Side-chain swaps in an antibody Fv against a bacterial hydrolase

The surface this antibody covers on its target, a bacterial hydrolase, is made of loops carrying acidic and hydrophobic side chains, next to a helical stretch with basic and aromatic ones. Nothing here has been assayed: the structures and all effects on binding are a model's predictions.

Target sequence: MNSKRYQCSCCNYLTLSSNSDSSFDICPVCYWENDCIQNENPDYEGGANDISLNQAKENYKKYGASDKRFLTYVRPPSEEEISIISAQK

Starting Fv: VH: QVQLQQSDAELVKPGASVKISCKASGYSISGNLIHWAKQKPEQGLEWIGYINAKNGETKYNEKFKGKATLTADKSSSTAYMQLNSLTSEDSAVYFCKRQTGIHWGQGTTLTVSS VL: DIQMTQSPASLSVSVGETVTITCRASENIKDALAWYQQKQGKSPQLLVYAADELKDGVPSRFSGSGSGTQYSLKINSLQSEDFGSYYCQHDLGFPWTFGGGTRLEIK

Backbone model:
């Protein structure tokens, strides 16, 4: 039953069910869309996310979401999503 | 940056069905929600529902259950809305939008006329 | 469902005037409110999100305000390009609902 979880590049919680960049999964905690180009180029704007990864990280720290537009859609991380041991792979 | 291209205007007869498309160029729509809305002339938009292109999950405004059916094709990065049993009340412009996007698609005008 | 009541339905005003458009939600929407501008034959264009956040590239003569159930869009010193229709929308949850619109016409 062990479902491997992958780290969101914006909030760092283990919220993603796939490591595949082609999935474009939306993190349920911060609402960052998993775009491999933006993840690897943190100042790149206008990918799947309108804002850059660096801006999204600042927004998360300040507001609790990658973009203020998403504040009503996000949720706090679960205990399983916080695990440091899973983040060490 | 991500652009949504909708299919061309449709002229159809009452009682028919129509399928409207919404394509995201250069982007996979899996992992996002694609929303649809209806706008009659000089009226506000009405939200129809969304589809999650990854798993096919849908949510509908109760007003449109039975009228609209949302589907998606991951391989073509295209979402679809089928409208059934058309009447003149279905004549409107229909828009699509990504949940996380800023921009609505350009709209598809549907005219239902006998 | 949350009902959005927008007023006025139309305004006839001159370039240079200041206008205020209001939107009332039937219940607290916790600042989850957007304002759109729509030109005839075009799709809605986002102006303001989260009640008072101006989208990048939107002129500063536009501003949003309000909280709870009462929200406003203010346009200072109208320009010729500001004429068109305006809509509010809540996005607190589903269904999304929109105001009935305000048509801003040149006097």
């Amino acid at each position: 039953m062990n479902s491997k979880r992958y780290q969101c590049s914006c909030c760092n919680y283990l919220t993603l069910s796939s490591n595949s960049d082609s999935s474009f999964d939306i993190c349920p905690v911060c609402y960052w869309e998993n775009d491999c180009i933006q993840n690897e180029n943190p100042d790149y704007e206008g990918g799947a996310n309108d804002i850059s990864l660096n801006q999204a990280k600042e927004n998360y720290k300040k507001y609790g979401a990658s973009d203020k537009r998403f504040l009503t859609y996000v949720r706090p991380p679960s205990e399983e999503e916080i695990s440091i041991i899973s983040a060490q792979k | 940056q991500v652009q949504l291209q909708q299919s061309d205007a449709e002229l159809v007869k009452p009682g028919a069905s129509v399928k409207i498309s919404c394509k995201a160029s250069g982007y996979s729509i899996s992992g996002n929600l694609i929303h649809w809305a209806k706008q009659k002339p000089e009226q506000g938009l009405e939200w129809i529902g969304y589809i999650n292109a990854k798993n096919g999950e849908t949510k509908y405004n109760e007003k449109f259950k039975g009228k609209a059916t949302l589907t998606a094709d991951k391989s073509s990065s295209t979402a679809y809305m089928q409208l059934n049993s058309l009447t003149s009340e279905d004549s409107a412009v229909y828009f699509c939008k990504r949940q996380t996007g800023i921009h609505w698609g350009q709209g598809t005008t549907l005219t239902v006329s006998s | 469902d949350i009902q959005m009541t927008q007023s006025p339905a139309s305004l006839s005003v001159s370039v240079g005037e200041t206008v205020t458009i209001t939107c009332r939600a039937s219940e607290n929407i916790k600042d989850a409110l957007a304002w759109y501008q729509q030109k005839q034959g075009k799709s809605p264009q986002l102006l303001v999100y989260a009640a008072d956040e101006l989208k990048d590239g939107v002129p500063s003569r536009f501003s949003g305000s309000g909280s709870g159930t009462q929200y406003s869009l203010k346009i200072n010193s109208l320009q010729s390009e500001d004429f068109g229709s305006y809509y509010c929308q809540h996005d607190l949850g589903f269904p999304w609902t929109f105001g009935g619109g305000t048509r801003l016409e040149i006097k």

Numbering is sequential along each chain. Antibody residues are marked VH or VL, and all others belong to the target.

At the start, VH Tyr27, Asn32, Arg98 and Thr100 converge on the target's Glu33, while VL lies along the target's Lys68, Arg69, Thr72 and Tyr73. Each mutant is built on the best design so far.

Mutant 1. Swapping VH Lys54 to Val is predicted to be deleterious. The lysine, in CDR-H2, forms a salt bridge with target Asp25, which valine cannot make. The mutant has no reliable modelled pose, so it is only an inference that the starting design depends on this charge pair.

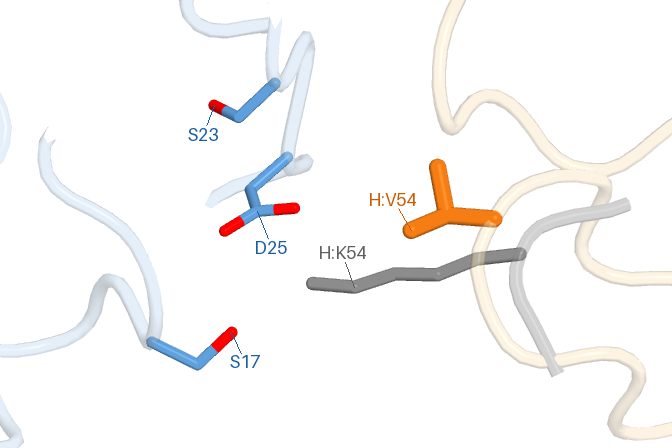
VH Lys54 to Val, with the old side chain in gray, the new one in orange, and target Ser17, Ser23 and Asp25 in blue. Each close-up shows one of several predicted models, with close polar atoms joined by dashes; the discussion ignores those that don't recur across predictions.

Mutant 2. Together, VH Tyr27 to His, VH Asn32 to Lys, VH Arg98 to Asn and VL Phe94 to Tyr are predicted to be strongly deleterious. All three original VH residues bond to target Glu33, and the VL phenylalanine rests against target Tyr73. The model cannot place this mutant with confidence. Disruption around Glu33 is a plausible cause, though no one swap can be blamed.

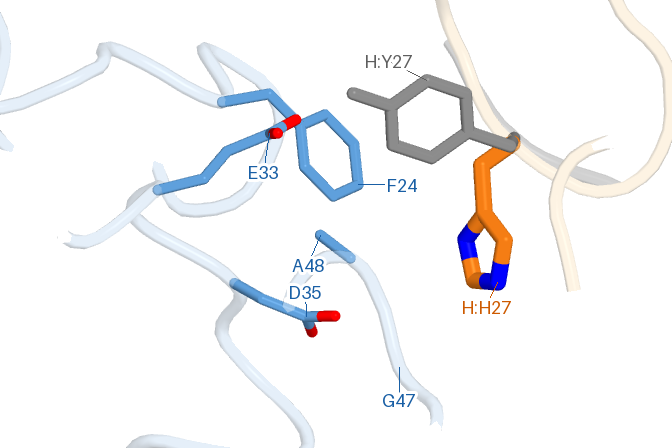
VH Tyr27 to His, with target Phe24, Glu33, Asp35 and Ala48.

Mutant 3. This mutant combines VH Ser28 to Tyr, VH Gly101 to Leu, VL Tyr49 to Phe and VL Phe94 to Val, and is predicted to be deleterious. Beforehand, the serine touches target Phe24, the glycine backbone and the VL tyrosine meet target Arg69, and the phenylalanine covers target Tyr73. No dependable pose emerges. Leucine may crowd a backbone hydrogen bond that glycine makes easily, but the other swaps could matter as much.

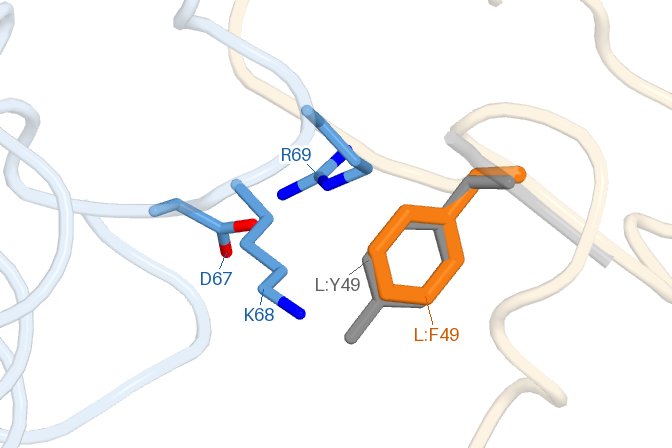
VL Tyr49 to Phe, beside target Asp67, Lys68 and Arg69.

Mutant 4. The set of VH Ile29 to His, VH Ser30 to Thr, VH Ile102 to Ser and VL Asp31 to Gly is predicted to be beneficial. In CDR-H3, an isoleucine pressed against target Asp50 gives way to a serine that hydrogen-bonds to it. A hydroxyl suits a carboxylate better than a hydrocarbon does, which may explain the gain, although this swap is not tested alone. VH 29 and VL 31 have no steady target contact before or after. VH 30 loses its hydrogen bond to the target's Ser23 backbone, VH Tyr27 lets go of target Glu33, and VH Lys54 gains a hydrogen bond to target Ser17. All four swaps are carried forward.

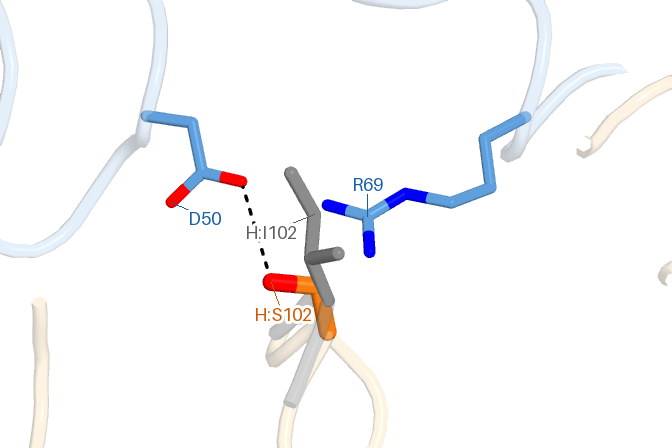
VH Ile102 to Ser, with target Asp50 and Arg69.

Mutant 5. Changing VH Gln99 to Leu is predicted to be deleterious. The CDR-H3 glutamine lies against target Tyr73, and leucine reaches both that ring and target Tyr31. Elsewhere, VH Tyr27 gains a hydrogen bond to target Asp35 and VL Tyr49 meets target Asp67. These added contacts do not explain the setback, and glutamine stays.

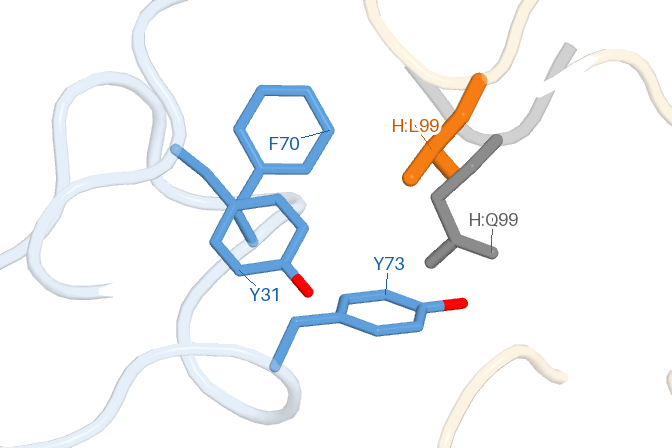
VH Gln99 to Leu, among target Tyr31, Phe70 and Tyr73.

Mutant 6. With VH Asn32 to Phe, VH Lys54 to Tyr, VH Thr100 to Arg and VH Ser102 to Tyr, the predicted effect is strongly deleterious. The original residues make polar contacts with the target's Glu33, Asp25 and Asp50. Three of them are compact, and their much larger replacements probably do not fit, though there is no trustworthy pose to confirm this.

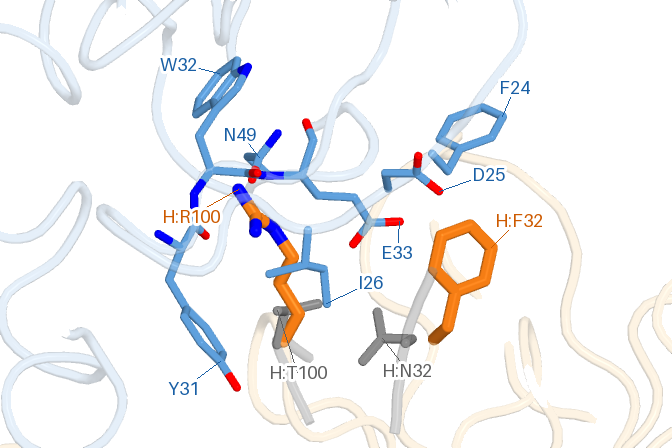
VH Thr100 to Arg and VH Asn32 to Phe, laid onto the earlier design's pose near target Ile26, Tyr31 and Glu33.

Mutant 7. Swapping VH Tyr27 to Leu, VH Ser28 to Tyr, VL Ala32 to Arg and VL Asp52 to His is predicted to be highly deleterious. VH Tyr27 spreads over target Phe24, Gly47 and Ala48, whereas the other three residues only graze the target. The mutant's placement is uncertain. Losing the flat ring, or adding bulk at the rim, could be responsible.

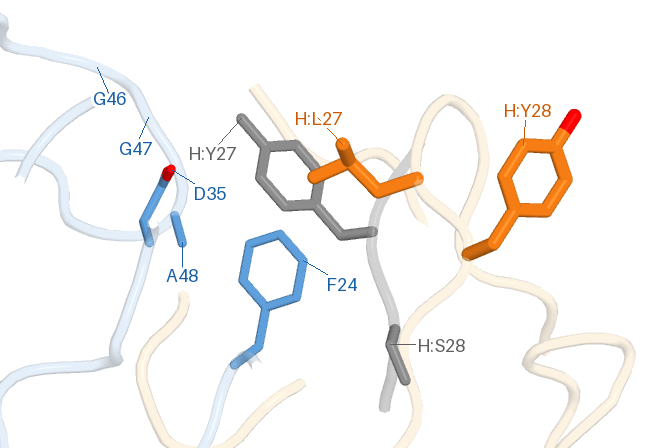
VH Tyr27 to Leu and VH Ser28 to Tyr, laid onto the earlier design's pose near target Phe24, Asp35, Gly47 and Ala48.

Mutant 8. VH Lys54 to Leu is predicted to be neutral. Lysine's bonds to target Ser17 and Asp25 are exchanged for a nonpolar contact with target Phe24. VH Tyr27, Asn32 and Arg98 pick up contacts, while VL Asp91 loses a backbone hydrogen bond to target Tyr73. Gains and losses appear to cancel, and the best design so far keeps its lysine.

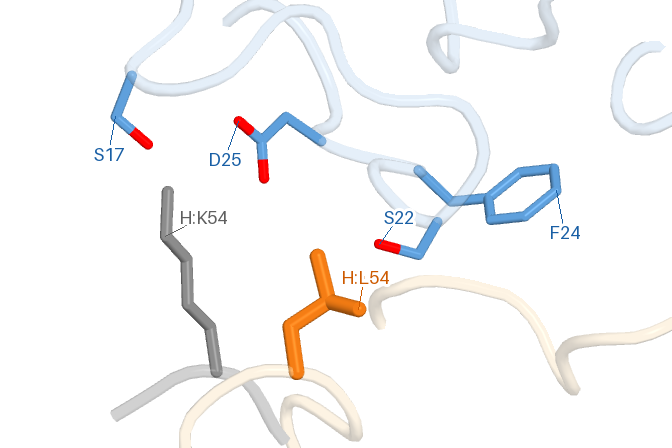
VH Lys54 to Leu, with target Ser17, Ser22, Phe24 and Asp25.

Mutant 9. In the framework, VL Tyr49 to Arg is predicted to be strongly deleterious. The tyrosine lies against target Arg69, and an aromatic ring is a good partner for arginine's flat, charged end. The model finds no convincing pose after the swap. Repulsion is a likely reason, especially as VH Lys97 already puts a positive charge near that arginine.

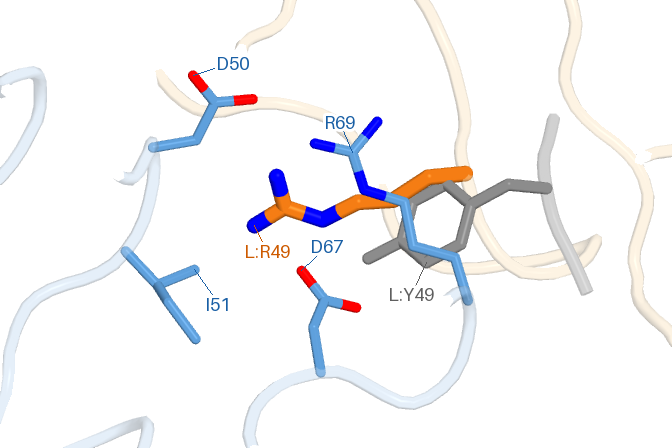
VL Tyr49 to Arg, with target Asp50, Ile51, Asp67 and Arg69.

Mutant 10. Combining VH His29 to Leu, VH Gln99 to His, VH Ser102 to Tyr and VL Leu92 to Tyr is predicted to be severely deleterious. The swaps replace the serine bonded to target Asp50 and the side chains touching target Tyr73 and Thr72, and the new contacts cannot be modelled reliably. Tyrosine at VH 102 also appears in mutant 6, which suggests limited room there, but neither mutant isolates it.

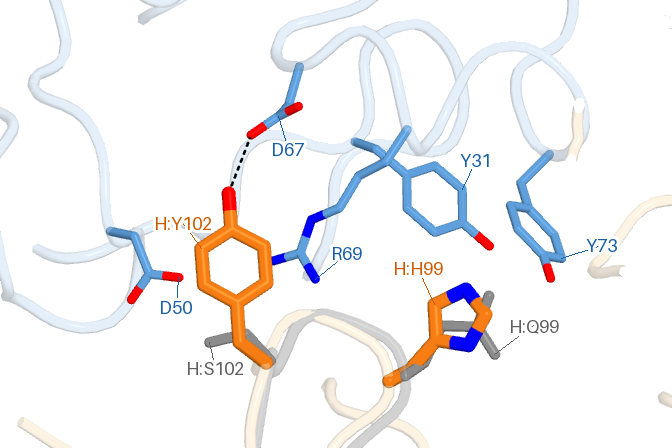
VH Gln99 to His and VH Ser102 to Tyr, with target Tyr31, Asp50, Arg69 and Tyr73.

Mutant 11. On its own, VH Arg98 to His is predicted to be strongly deleterious. This CDR-H3 arginine forms a salt bridge with target Glu33, and without it the model settles on no clear pose. Histidine is shorter and mostly uncharged, like the asparagine of mutant 2, so the position seems to need reach and positive charge.

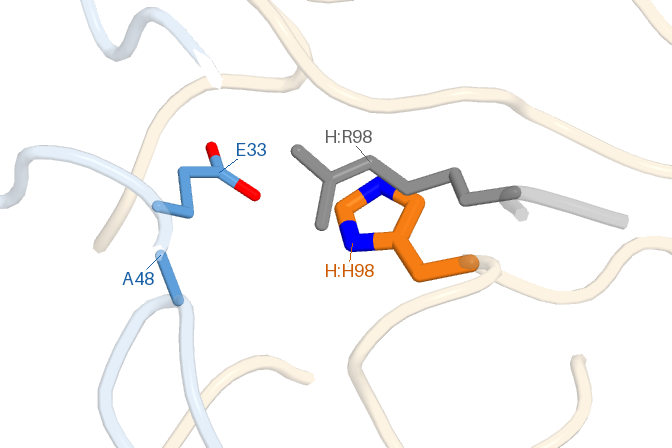
VH Arg98 to His, with target Glu33 and Ala48.

Mutant 12. For VH Thr100 to Phe, the prediction is again strongly deleterious. Threonine nestles among target Ile26, Tyr31 and Phe70, while its hydroxyl bonds to target Glu33 and its backbone to target Arg69. The mutant cannot be placed confidently. Phenylalanine lacks the hydroxyl and is probably too large, as may be true of the arginine in mutant 6.

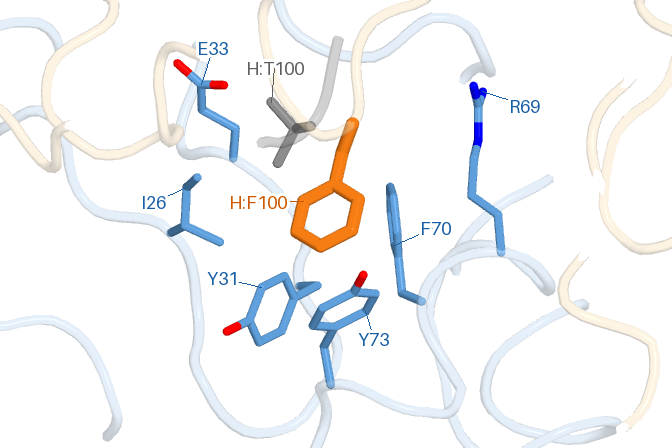
VH Thr100 to Phe, among target Ile26, Tyr31, Glu33, Arg69 and Phe70.

Mutant 13. Turning VH Gln99 to Glu is predicted to be deleterious. Glutamate keeps the contact with target Tyr73 and also touches and hydrogen-bonds to target Tyr31. VH Arg98 gains contact with target Ala48, but VL Asp91 no longer rests against target Tyr73. The cost of partly burying a charge among aromatic rings may outweigh the new bond.

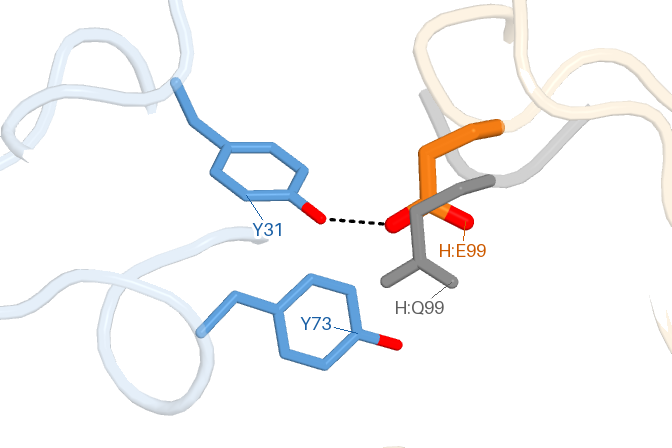
VH Gln99 to Glu, with target Tyr31 and Tyr73.

Mutant 14. VH Lys54 to Val, now made on the design from mutant 4, is predicted to be beneficial. Valine gives up the bonds to target Ser17 and Asp25 and only brushes target Phe24 and Asp25. The new contacts arise in CDR-H1: VH Tyr27 bonds to target Asp35, the VH Asn32 backbone bonds to target Glu33, and VH Leu33 meets target Ile26. That loop may settle better, although the neutral leucine of mutant 8 brings the same two bonds. The identical swap is deleterious in mutant 1, so its predicted effect depends on the surrounding sequence. Valine is carried forward.

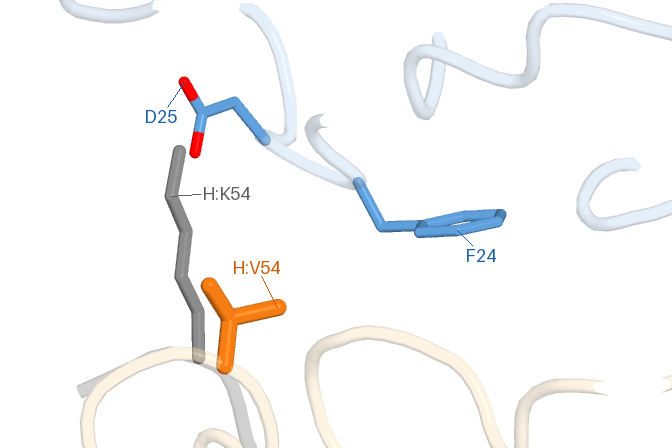
VH Lys54 to Val, with the old binder laid onto the new pose beside target Phe24 and Asp25.

Mutant 15. Swapping VH Gln99 to Met is predicted to be beneficial. In the best design so far, glutamine lies against target Tyr31, while methionine contacts target Tyr31, Phe70 and Tyr73 together. Its flexible, unbranched, uncharged chain plausibly follows these rings better than branched leucine or charged glutamate, although those are tested before the valine swap. Methionine is kept.

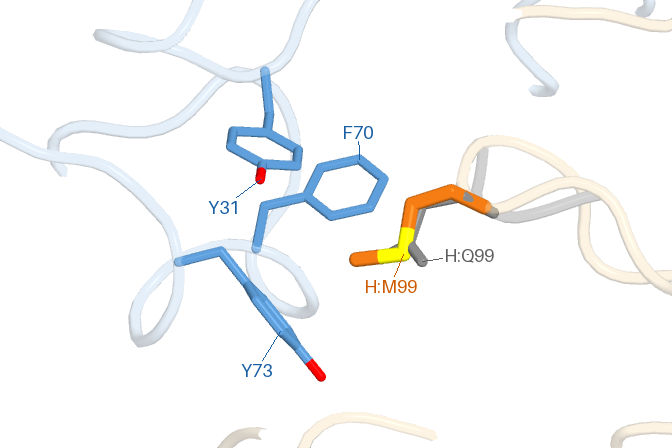
VH Gln99 to Met, among target Tyr31, Phe70 and Tyr73.

Mutant 16. Made together, VH Asn32 to Gly, VL Ala50 to Ser, VL Asp91 to Glu and VL Phe94 to Leu are predicted to be deleterious. Glycine still bonds to the target's Phe24 backbone but loses asparagine's contacts with target Ile26 and Glu33. Serine only skims target Lys68, where alanine sits snugly. Glutamate gains a salt bridge with target Arg69 but gives up aspartate's side-chain contacts with target Tyr73, a ring that leucine still touches. The losses seem to outweigh the new charge pair, and none of these swaps is kept.

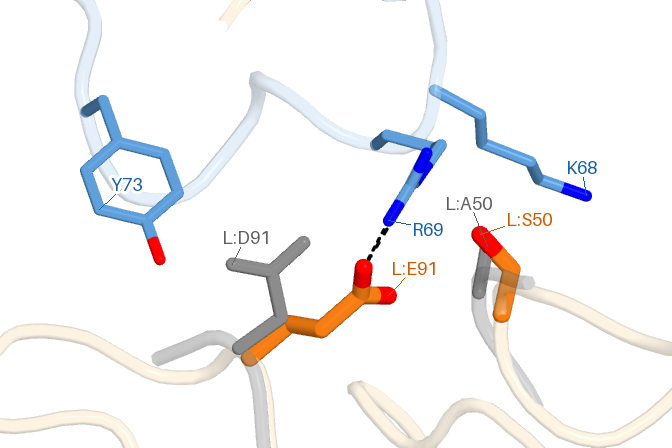
VL Asp91 to Glu and VL Ala50 to Ser, with target Lys68, Arg69 and Tyr73.

The best design overall is mutant 15: VH: QVQLQQSDAELVKPGASVKISCKASGYSHTGNLIHWAKQKPEQGLEWIGYINAVNGETKYNEKFKGKATLTADKSSSTAYMQLNSLTSEDSAVYFCKRMTGSHWGQGTTLTVSS VL: DIQMTQSPASLSVSVGETVTITCRASENIKGALAWYQQKQGKSPQLLVYAADELKDGVPSRFSGSGSGTQYSLKINSLQSEDFGSYYCQHDLGFPWTFGGGTRLEIK

It carries VH Ile29 to His, Ser30 to Thr, Lys54 to Val, Gln99 to Met and Ile102 to Ser, plus VL Asp31 to Gly. It is predicted to be far better than the starting design, with moderate confidence in the modelled interface.

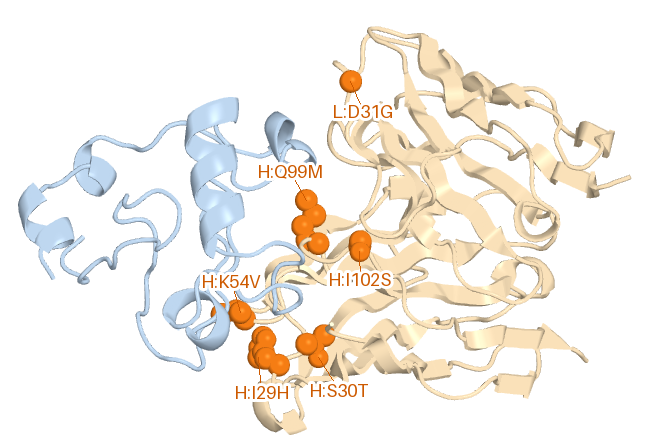
The whole final complex, with the target in pale blue, the binder in pale orange and the side chains that differ from the start as orange spheres.

Against this target, the predictions favor an interface centered on CDR-H3. They call for a long, positive side chain at VH 98 to pair with target Glu33, and a compact threonine at VH 100 that bonds to the same acid while fitting its hydrophobic neighbors. Flexible methionine at VH 99 suits the target's aromatic cluster. A small hydroxyl at VH 102 appears to suit target Asp50, though that evidence comes only from combined swaps.

Around this core, the favored design keeps aromatic rings at VH 27 against target Phe24 and at VL 49 against target Arg69. It also keeps VH Asn32 against target Ile26, VL Glu53 paired with target Lys68, and VL Asp91, Leu92, Phe94 and Trp96 around target Thr72 and Tyr73. Valine at VH 54 is favored only with the swaps of mutant 4 in place. The predictions argue against shortening VH Arg98, adding bulk at VH 100, using leucine or glutamate at VH 99, and facing target Arg69 with another arginine at VL 49.